# Designing a minibinder against RimM

RimM is a bacterial maturation factor for the small ribosomal subunit, taken here from Bacilli. The site spans exposed strands, a nonpolar patch and several acidic loops. The binder has 64 residues, with an extended segment followed by two helices.

Target sequence: MTKENYFKVGTIVNTHGIRGEVKIMAITDFAADRFKKGAALQIETKQGFVPVTVQSSRLHKNMWLVLFEGVTNINEIEKYKTNDIYVYGEAREALGDDEYYYDEIIDSRVVSLSGEAIGVVSEIMTTGANDVWVVKRPGQSDALIPMIDDVVKSVDVANKLITIDVLEGLLD

Starting binder: QLSDLEVYYLEKGDFRVKKPKSDKENMEEIIDGMKLILKAMKNKDLRKRLKKVIKSLEKRKKKQ

Folding the sequences together gives this model.
């Protein structure tokens, strides 16, 4: 089983109380959805991923306190302290227009409006509000693609293909 | 004030990548965001390239 389609949503940093709640430091832009009642998650262990389902959760001082279905006391979950917790990619809901998961942009091929190959997205720099994509180009310096309507014309998630308008100064 | 925002690389994980709404109404904020990224950027060649991108965006703002 590969980790290609599993995406980290947090780390179990401690247990909480005696009923078996875990304290999770969230590492996701979708924490409320990922930790909602009924959400299907995967705890990474040395023996592989262990499926769990959220029974209840609450946000407390920037940490998520989560109880999993079937857990009634701390002894049942204590072994997962320090383990990372994931969501399976195909279990995630489709996003609206102009929103994408990180993995839908990273490793996508970038082409111009005329279909000329430019490179592959390798990194995303962000302020939280504005993004620049770093595009690796074989034998050339990296390109920087601002994620705005004037530049990014389409994102084809299924084919991992991004089409851009090469504005003056963008690639040179 | 510009230094109050964090600039960072997204890591592999469950993260959202979202275009701002209309470029037309948000071009000044977009340019300011690019300048924040520029300020945090240490790679000399990437800094040069981002400066050219910002200049291109500033030209487009003037034509609007």
């Amino acid at each position: 089983m590969t980790k290609e389609n599993y995406f980290k949503v947090g780390t179990i940093v401690n247990t909480h109380g005696i009923r078996g709640e875990v304290k999770i430091m969230a590492i996701t832009d979708f924490a409320a959805d990922r930790f909602k009642k009924g959400a299907a998650l995967q705890i990474e262990t040395k023996q592989g991923f262990v499926p769990v389902t959220v029974q209840s959760s609450r946000l407390h001082k920037n940490m998520w306190l989560v109880l999993f279905e079937g857990v009634t006391n701390i002894n049942e979950i204590e072994k997962y302290k320090t383990n990372d917790i994931y969501v399976y990619g195909e279990a995630r809901e489709a996003l609206g227009d102009d929103e994408y998961y990180y993995d839908e942009i990273i490793d996508s091929r970038v082409v111009s409006l005329s279909g000329e190959a430019i490179g592959v997205v390798s990194e995303i720099m962000t302020t939280g509000a504005n993004d620049v994509w770093v595009v690796k180009r074989p034998g050339q310096s990296d390109a920087l693609i601002p994620m705005i309507d004037d530049v990014v014309k389409s994102v084809d998630v299924a084919n991992k293909l991004i089409t851009i308008d090469v504005l003056e100064g963008l690639l040179d | 004030q510009l230094s109050d925002l964090e600039v960072y690389y997204l890591e592999k994980g469950d993260f959202r990548v979202k275009k701002p709404k209309s470029d037309k109404e948000n071009m000044e904020e977009i340019i300011d965001g690019m300048k924040l990224i520029l300020k945090a950027m240490k790679n000399k060649d990437l800094r040069k390239r981002l400066k050219k991108v910002i200049k291109s965006l500033e030209k487009r703002k003037k034509k609007q």

All structures and binding outcomes here are computed predictions, not measurements. Each mutant is compared with the parent, the best binder so far, and only improvements carry forward.

## The second helix and the extended loop

Following L46P, the complex is predicted to be less stable. In the binder's second helix, Leu46 rests against target Asp142 and Leu144, whereas proline keeps only Leu144. Binder Arg49 and Lys52 also lose hydrogen bonds to the target's tail, suggesting that proline disturbs the helix.

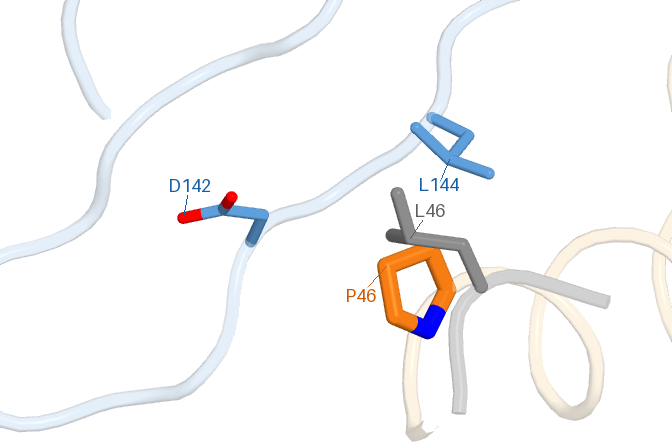
L46P beside target Asp142 and Leu144, with the old side chain gray, the new one orange and target residues blue. Here and below, any dashes link polar atoms that lie close in one sampled model; the text follows the consensus of the predictions, so the two can differ.

Next we look at F15L, and the predicted call is greatly reduced binding. This loop residue keeps its backbone hydrogen bond with target Tyr102 but trades Ile27 and Asp29 for Thr28. Binder Asp14 loses its salt bridge to target Arg92, so the aromatic ring may help position the surrounding loop.

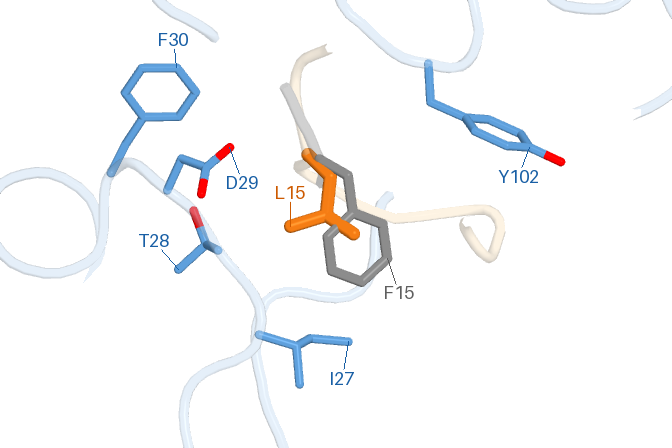
F15L with target Ile27, Thr28, Asp29 and Tyr102.

For the binder carrying Y8H, predicted association is disfavored relative to the parent. Tyr8 pairs its backbone with target Thr126, while histidine lies against Tyr102 instead. Binder Leu10 also loses its backbone pairing with target Ile124, as though the loop has slipped off the strand edge.

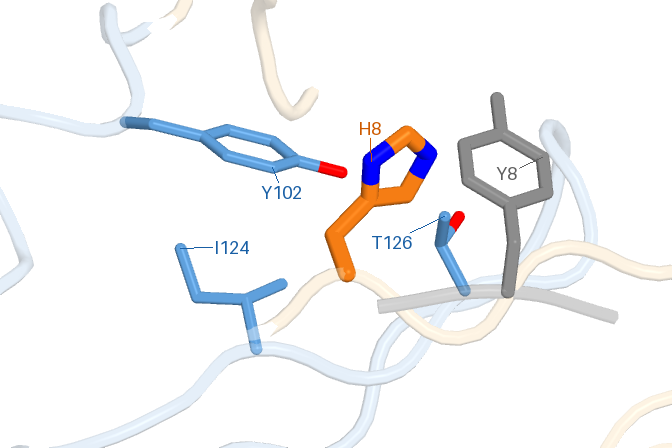
Y8H near target Tyr102, Ile124 and Thr126, with the old binder laid onto the new pose.

The Y8A and F15Y mutant's predicted engagement likely remains steady. Ala8 gives up packing against target Thr126 but preserves the backbone bond. Tyr15 loses target Ile27 while retaining Asp29 and Tyr102. Unless the mutations offset each other, position 8 can do without a ring and position 15 accepts another aromatic.

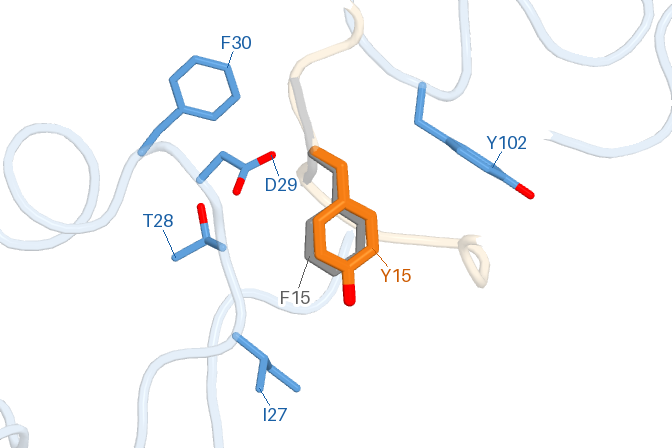
F15Y with target Ile27, Asp29 and Tyr102.

Following K12D, the modelled complex is about equally stable. This loop position loses target Lys3 and Phe7 but stays against Tyr102, while binder Asp14 gains a backbone bond with target Ile27. The positive charge appears dispensable.

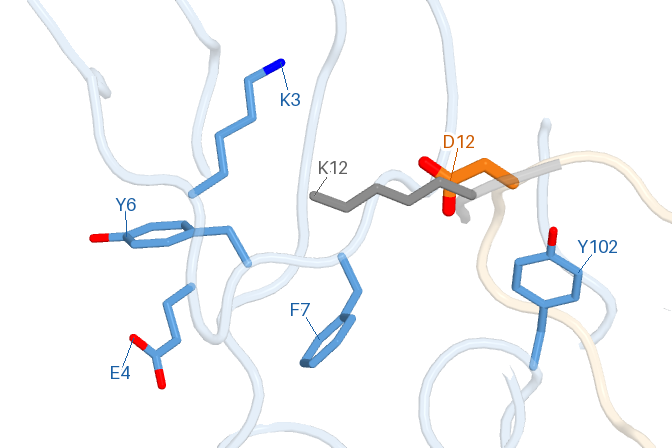
K12D near target Lys3, Phe7 and Tyr102.

## The connecting loop, helix faces and charged contacts

We turn to P20Q with L46H, predicted to enhance binding greatly. This mutant becomes the parent. In the loop after the binder's strand, Pro20 only grazes target Met147, whereas Gln20 pairs its backbone with Met147 and Asp149 and hydrogen-bonds to the Ala129 backbone. Binder His46 keeps leucine's contacts, adds target Val134 and hydrogen-bonds to Asp142.

Replacing proline frees a backbone NH, and histidine offers both a packing surface and a polar partner for a carboxylate. Either could help, but their contributions cannot be separated.

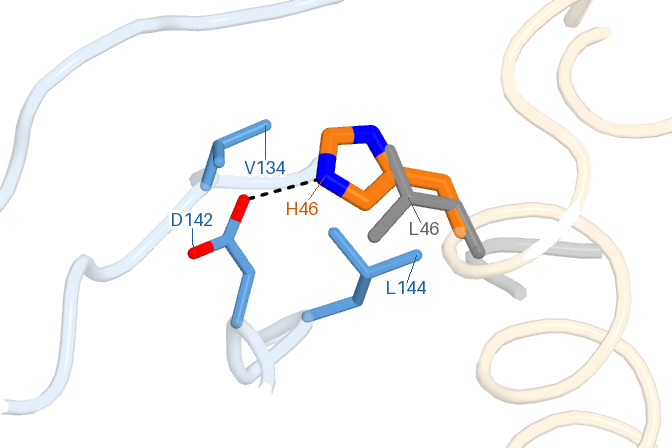
L46H with target Val134, Asp142 and Leu144.

With Y9W and D14E in the extended loop, computed association is disfavored relative to the new parent. Trp9 adds target Ile124 and Val134 to tyrosine's contacts with Glu123 and Met125. Binder Asp14 forms salt bridges with target Arg34 and Arg92, but Glu14 keeps only the Arg34 bridge. The longer acid may fit the arginine pair poorly, though tryptophan could also be responsible.

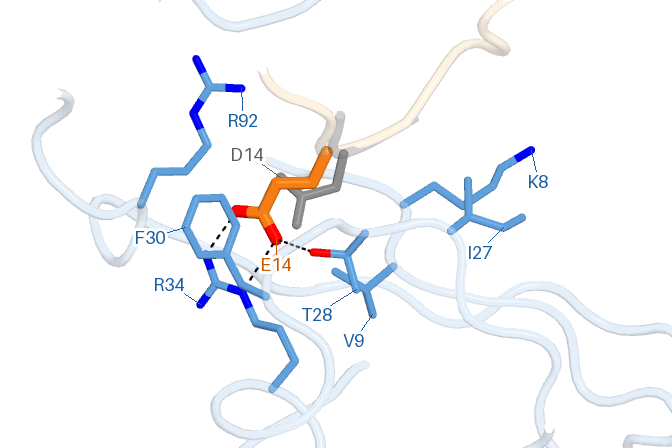
D14E with target Thr28, Phe30, Arg34 and Arg92.

The I37F mutant's engagement is expected to hold steady. On the first helix, phenylalanine meets the same target residues as isoleucine: Met125, Thr127 and Val132. The extra bulk finds no new partner, and the parent keeps Ile37.

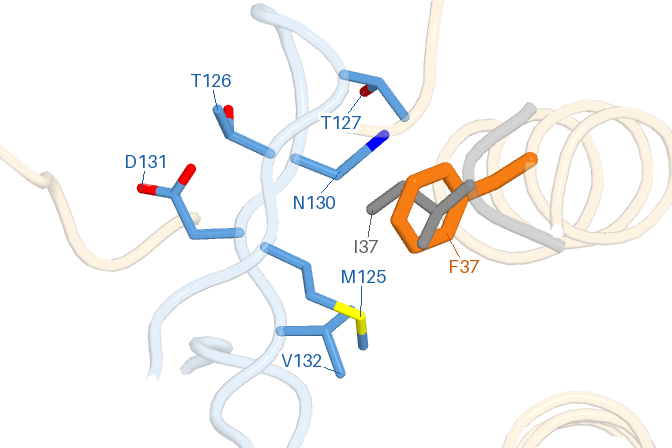
I37F against target Met125, Thr127 and Val132.

Following D14N and S22Q, the predicted complex is far less stable. Neutral Asn14 loses the salt bridges to target Arg34 and Arg92. In the connecting loop, Gln22 retains a bond to the backbone of target Asp150 but loses serine's other hydrogen bonds to Asp149 and Asp150. Both polar networks suffer, so neither mutation alone can be blamed.

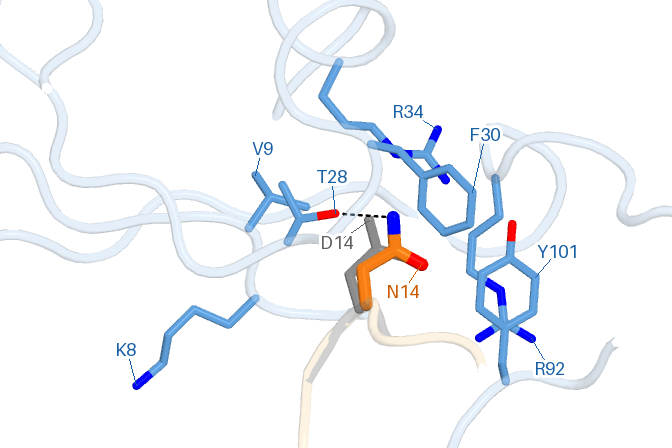
D14N with target Thr28, Arg34, Arg92 and Tyr101.

Now consider I37V with K52V, predicted to do little to binding. The smaller Val37 keeps target Thr127 but no longer reaches Met125 or Val132. On the second helix, Val52 replaces a salt bridge to target Asp172 with simple packing. The lost contacts seem expendable in this parent.

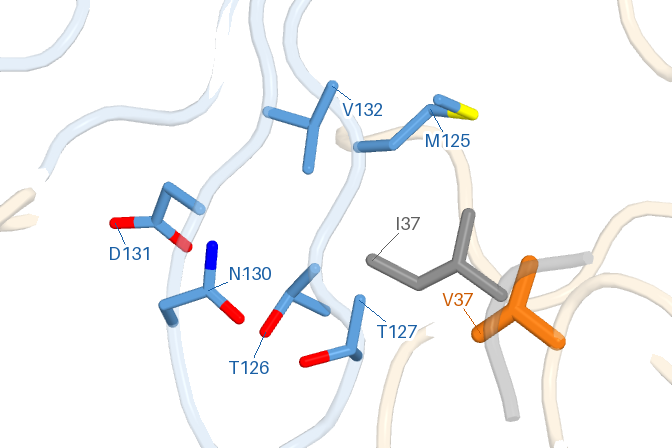
I37V near target Met125, Thr127 and Val132.

## The short strand and its surroundings

For the binder carrying V17L, predicted association is favored over the parent, and the mutation carries forward. This strand residue keeps its backbone pairing with target Tyr100 and its contact with Met147. Its other packing moves from target Tyr100, Ile124 and Asp131 to Tyr102 and Ile105. Leucine's longer reach plausibly suits this nonpolar cluster.

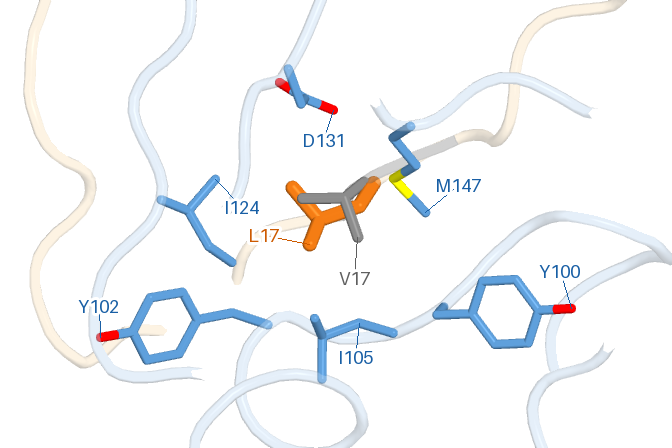
V17L among target Tyr100, Tyr102, Ile105 and Met147.

The Q20L and L57M mutant's modelled engagement likely stays level. Leu20 preserves the backbone bonds with target Met147 and Asp149 and adds packing against Asn130. On the second helix, Met57 only brushes target Ile148, where leucine sits firmly. This suggests that the backbone at position 20 matters more than the glutamine side chain.

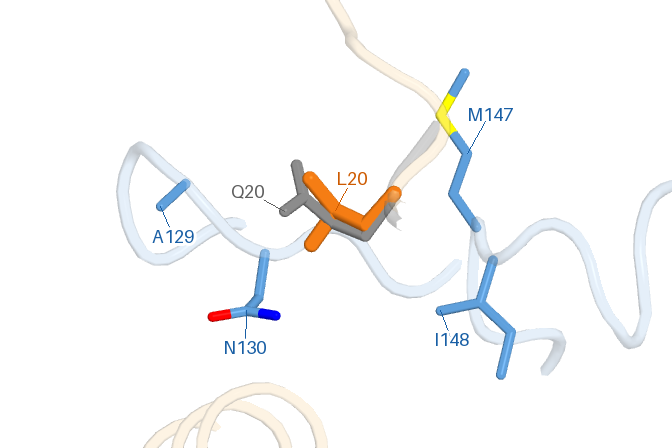
Q20L with target Ala129, Asn130, Met147 and Ile148.

Following E11F and G13L, the complex is predicted to be far less stable. Both original loop residues have only glancing target contacts. Phe11 finds no lasting partner, and Leu13 merely skims target Phe7 and Tyr102. Nearby, binder Tyr8 loses target Thr126, and binder Tyr9 loses target Glu123. Direct contacts at the mutated positions explain little; perhaps the loop needs glycine's flexibility or cannot accommodate the added bulk.

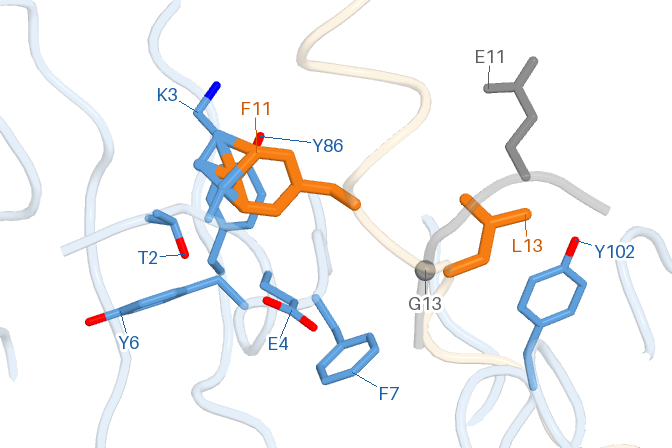
E11F and G13L near target Lys3, Phe7 and Tyr102.

## The acidic rim and the flanking loops

We next examine S56H with R60E, and the predicted call is essentially unchanged binding. Near the end of the second helix, His56 trades serine's hydrogen bond to the target Glu168 backbone for packing against Leu167. Glu60 loses arginine's salt bridge to target Asp150 and has no persistent contact. These peripheral interactions may contribute little.

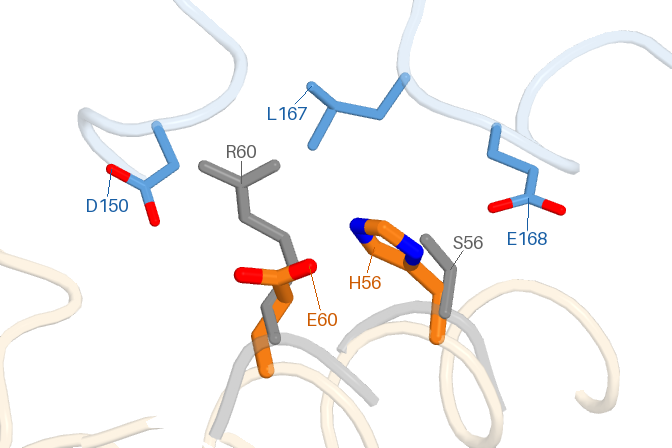
S56H and R60E with target Asp150, Leu167 and Glu168.

When Y9W and D14E are placed in the Leu17 parent, predicted association is disfavored. Trp9 again spreads onto target Ile124 and Val134, and Glu14 again bridges to target Arg34 but not Arg92. In both backgrounds, broader packing at position 9 is not enough to make the pair favorable.

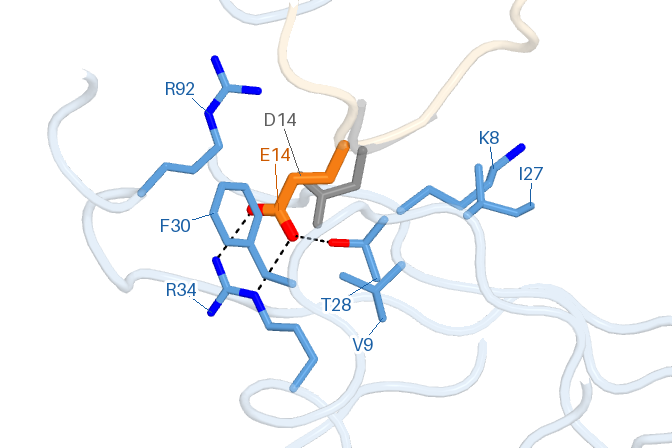
D14E with target Ile27, Thr28, Arg34 and Arg92.

The Y9M and S22W mutant's predicted engagement likely remains steady. Met9 covers target Glu123 and Met125, as tyrosine does. Trp22 loses serine's side-chain hydrogen bonds but keeps its backbone bond to target Asp149 and its packing against Ile148 and Asp150. Serine therefore seems replaceable, which points tentatively to D14N in the earlier pairing with S22Q.

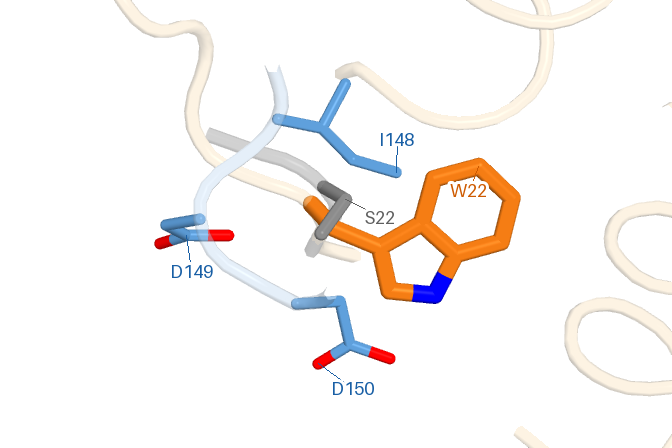
S22W beside target Ile148, Asp149 and Asp150.

## The whole interface

The best design carries V17L, P20Q and L46H. It is predicted to bind far better than the starting binder, and its interface is modelled with confidence.

Final binder: QLSDLEVYYLEKGDFRLKKQKSDKENMEEIIDGMKLILKAMKNKDHRKRLKKVIKSLEKRKKKQ

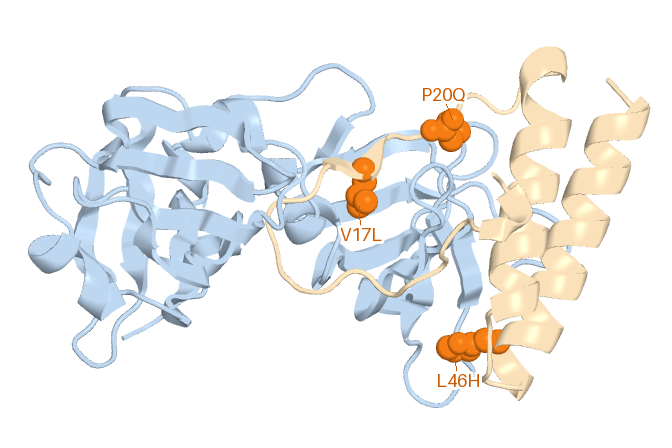
The final complex, with the target pale blue, the binder pale orange and the side chains changed by V17L, P20Q and L46H as orange spheres.

The predictions favor an extended binder segment that pairs its backbone with the target: positions 8 and 10 with target Thr126 and Ile124, positions 15 and 17 with Tyr102 and Tyr100, and position 20 with Met147 and Asp149. Among binder side chains, they favor an aromatic at 15 and leucine at 17. Paired mutations also support aspartate at 14, facing target Arg34 and Arg92, and histidine at 46 together with a backbone NH at 20. Position 37 accepts nonpolar residues of several sizes, and the positive charges at 12, 52 and 60 appear optional.

The predictions argue against proline at 46, leucine at 15, histidine at 8 and bulky replacements at 11 and 13 together. With less certainty, they also discourage proline at 20 and lengthening or neutralizing the acid at 14.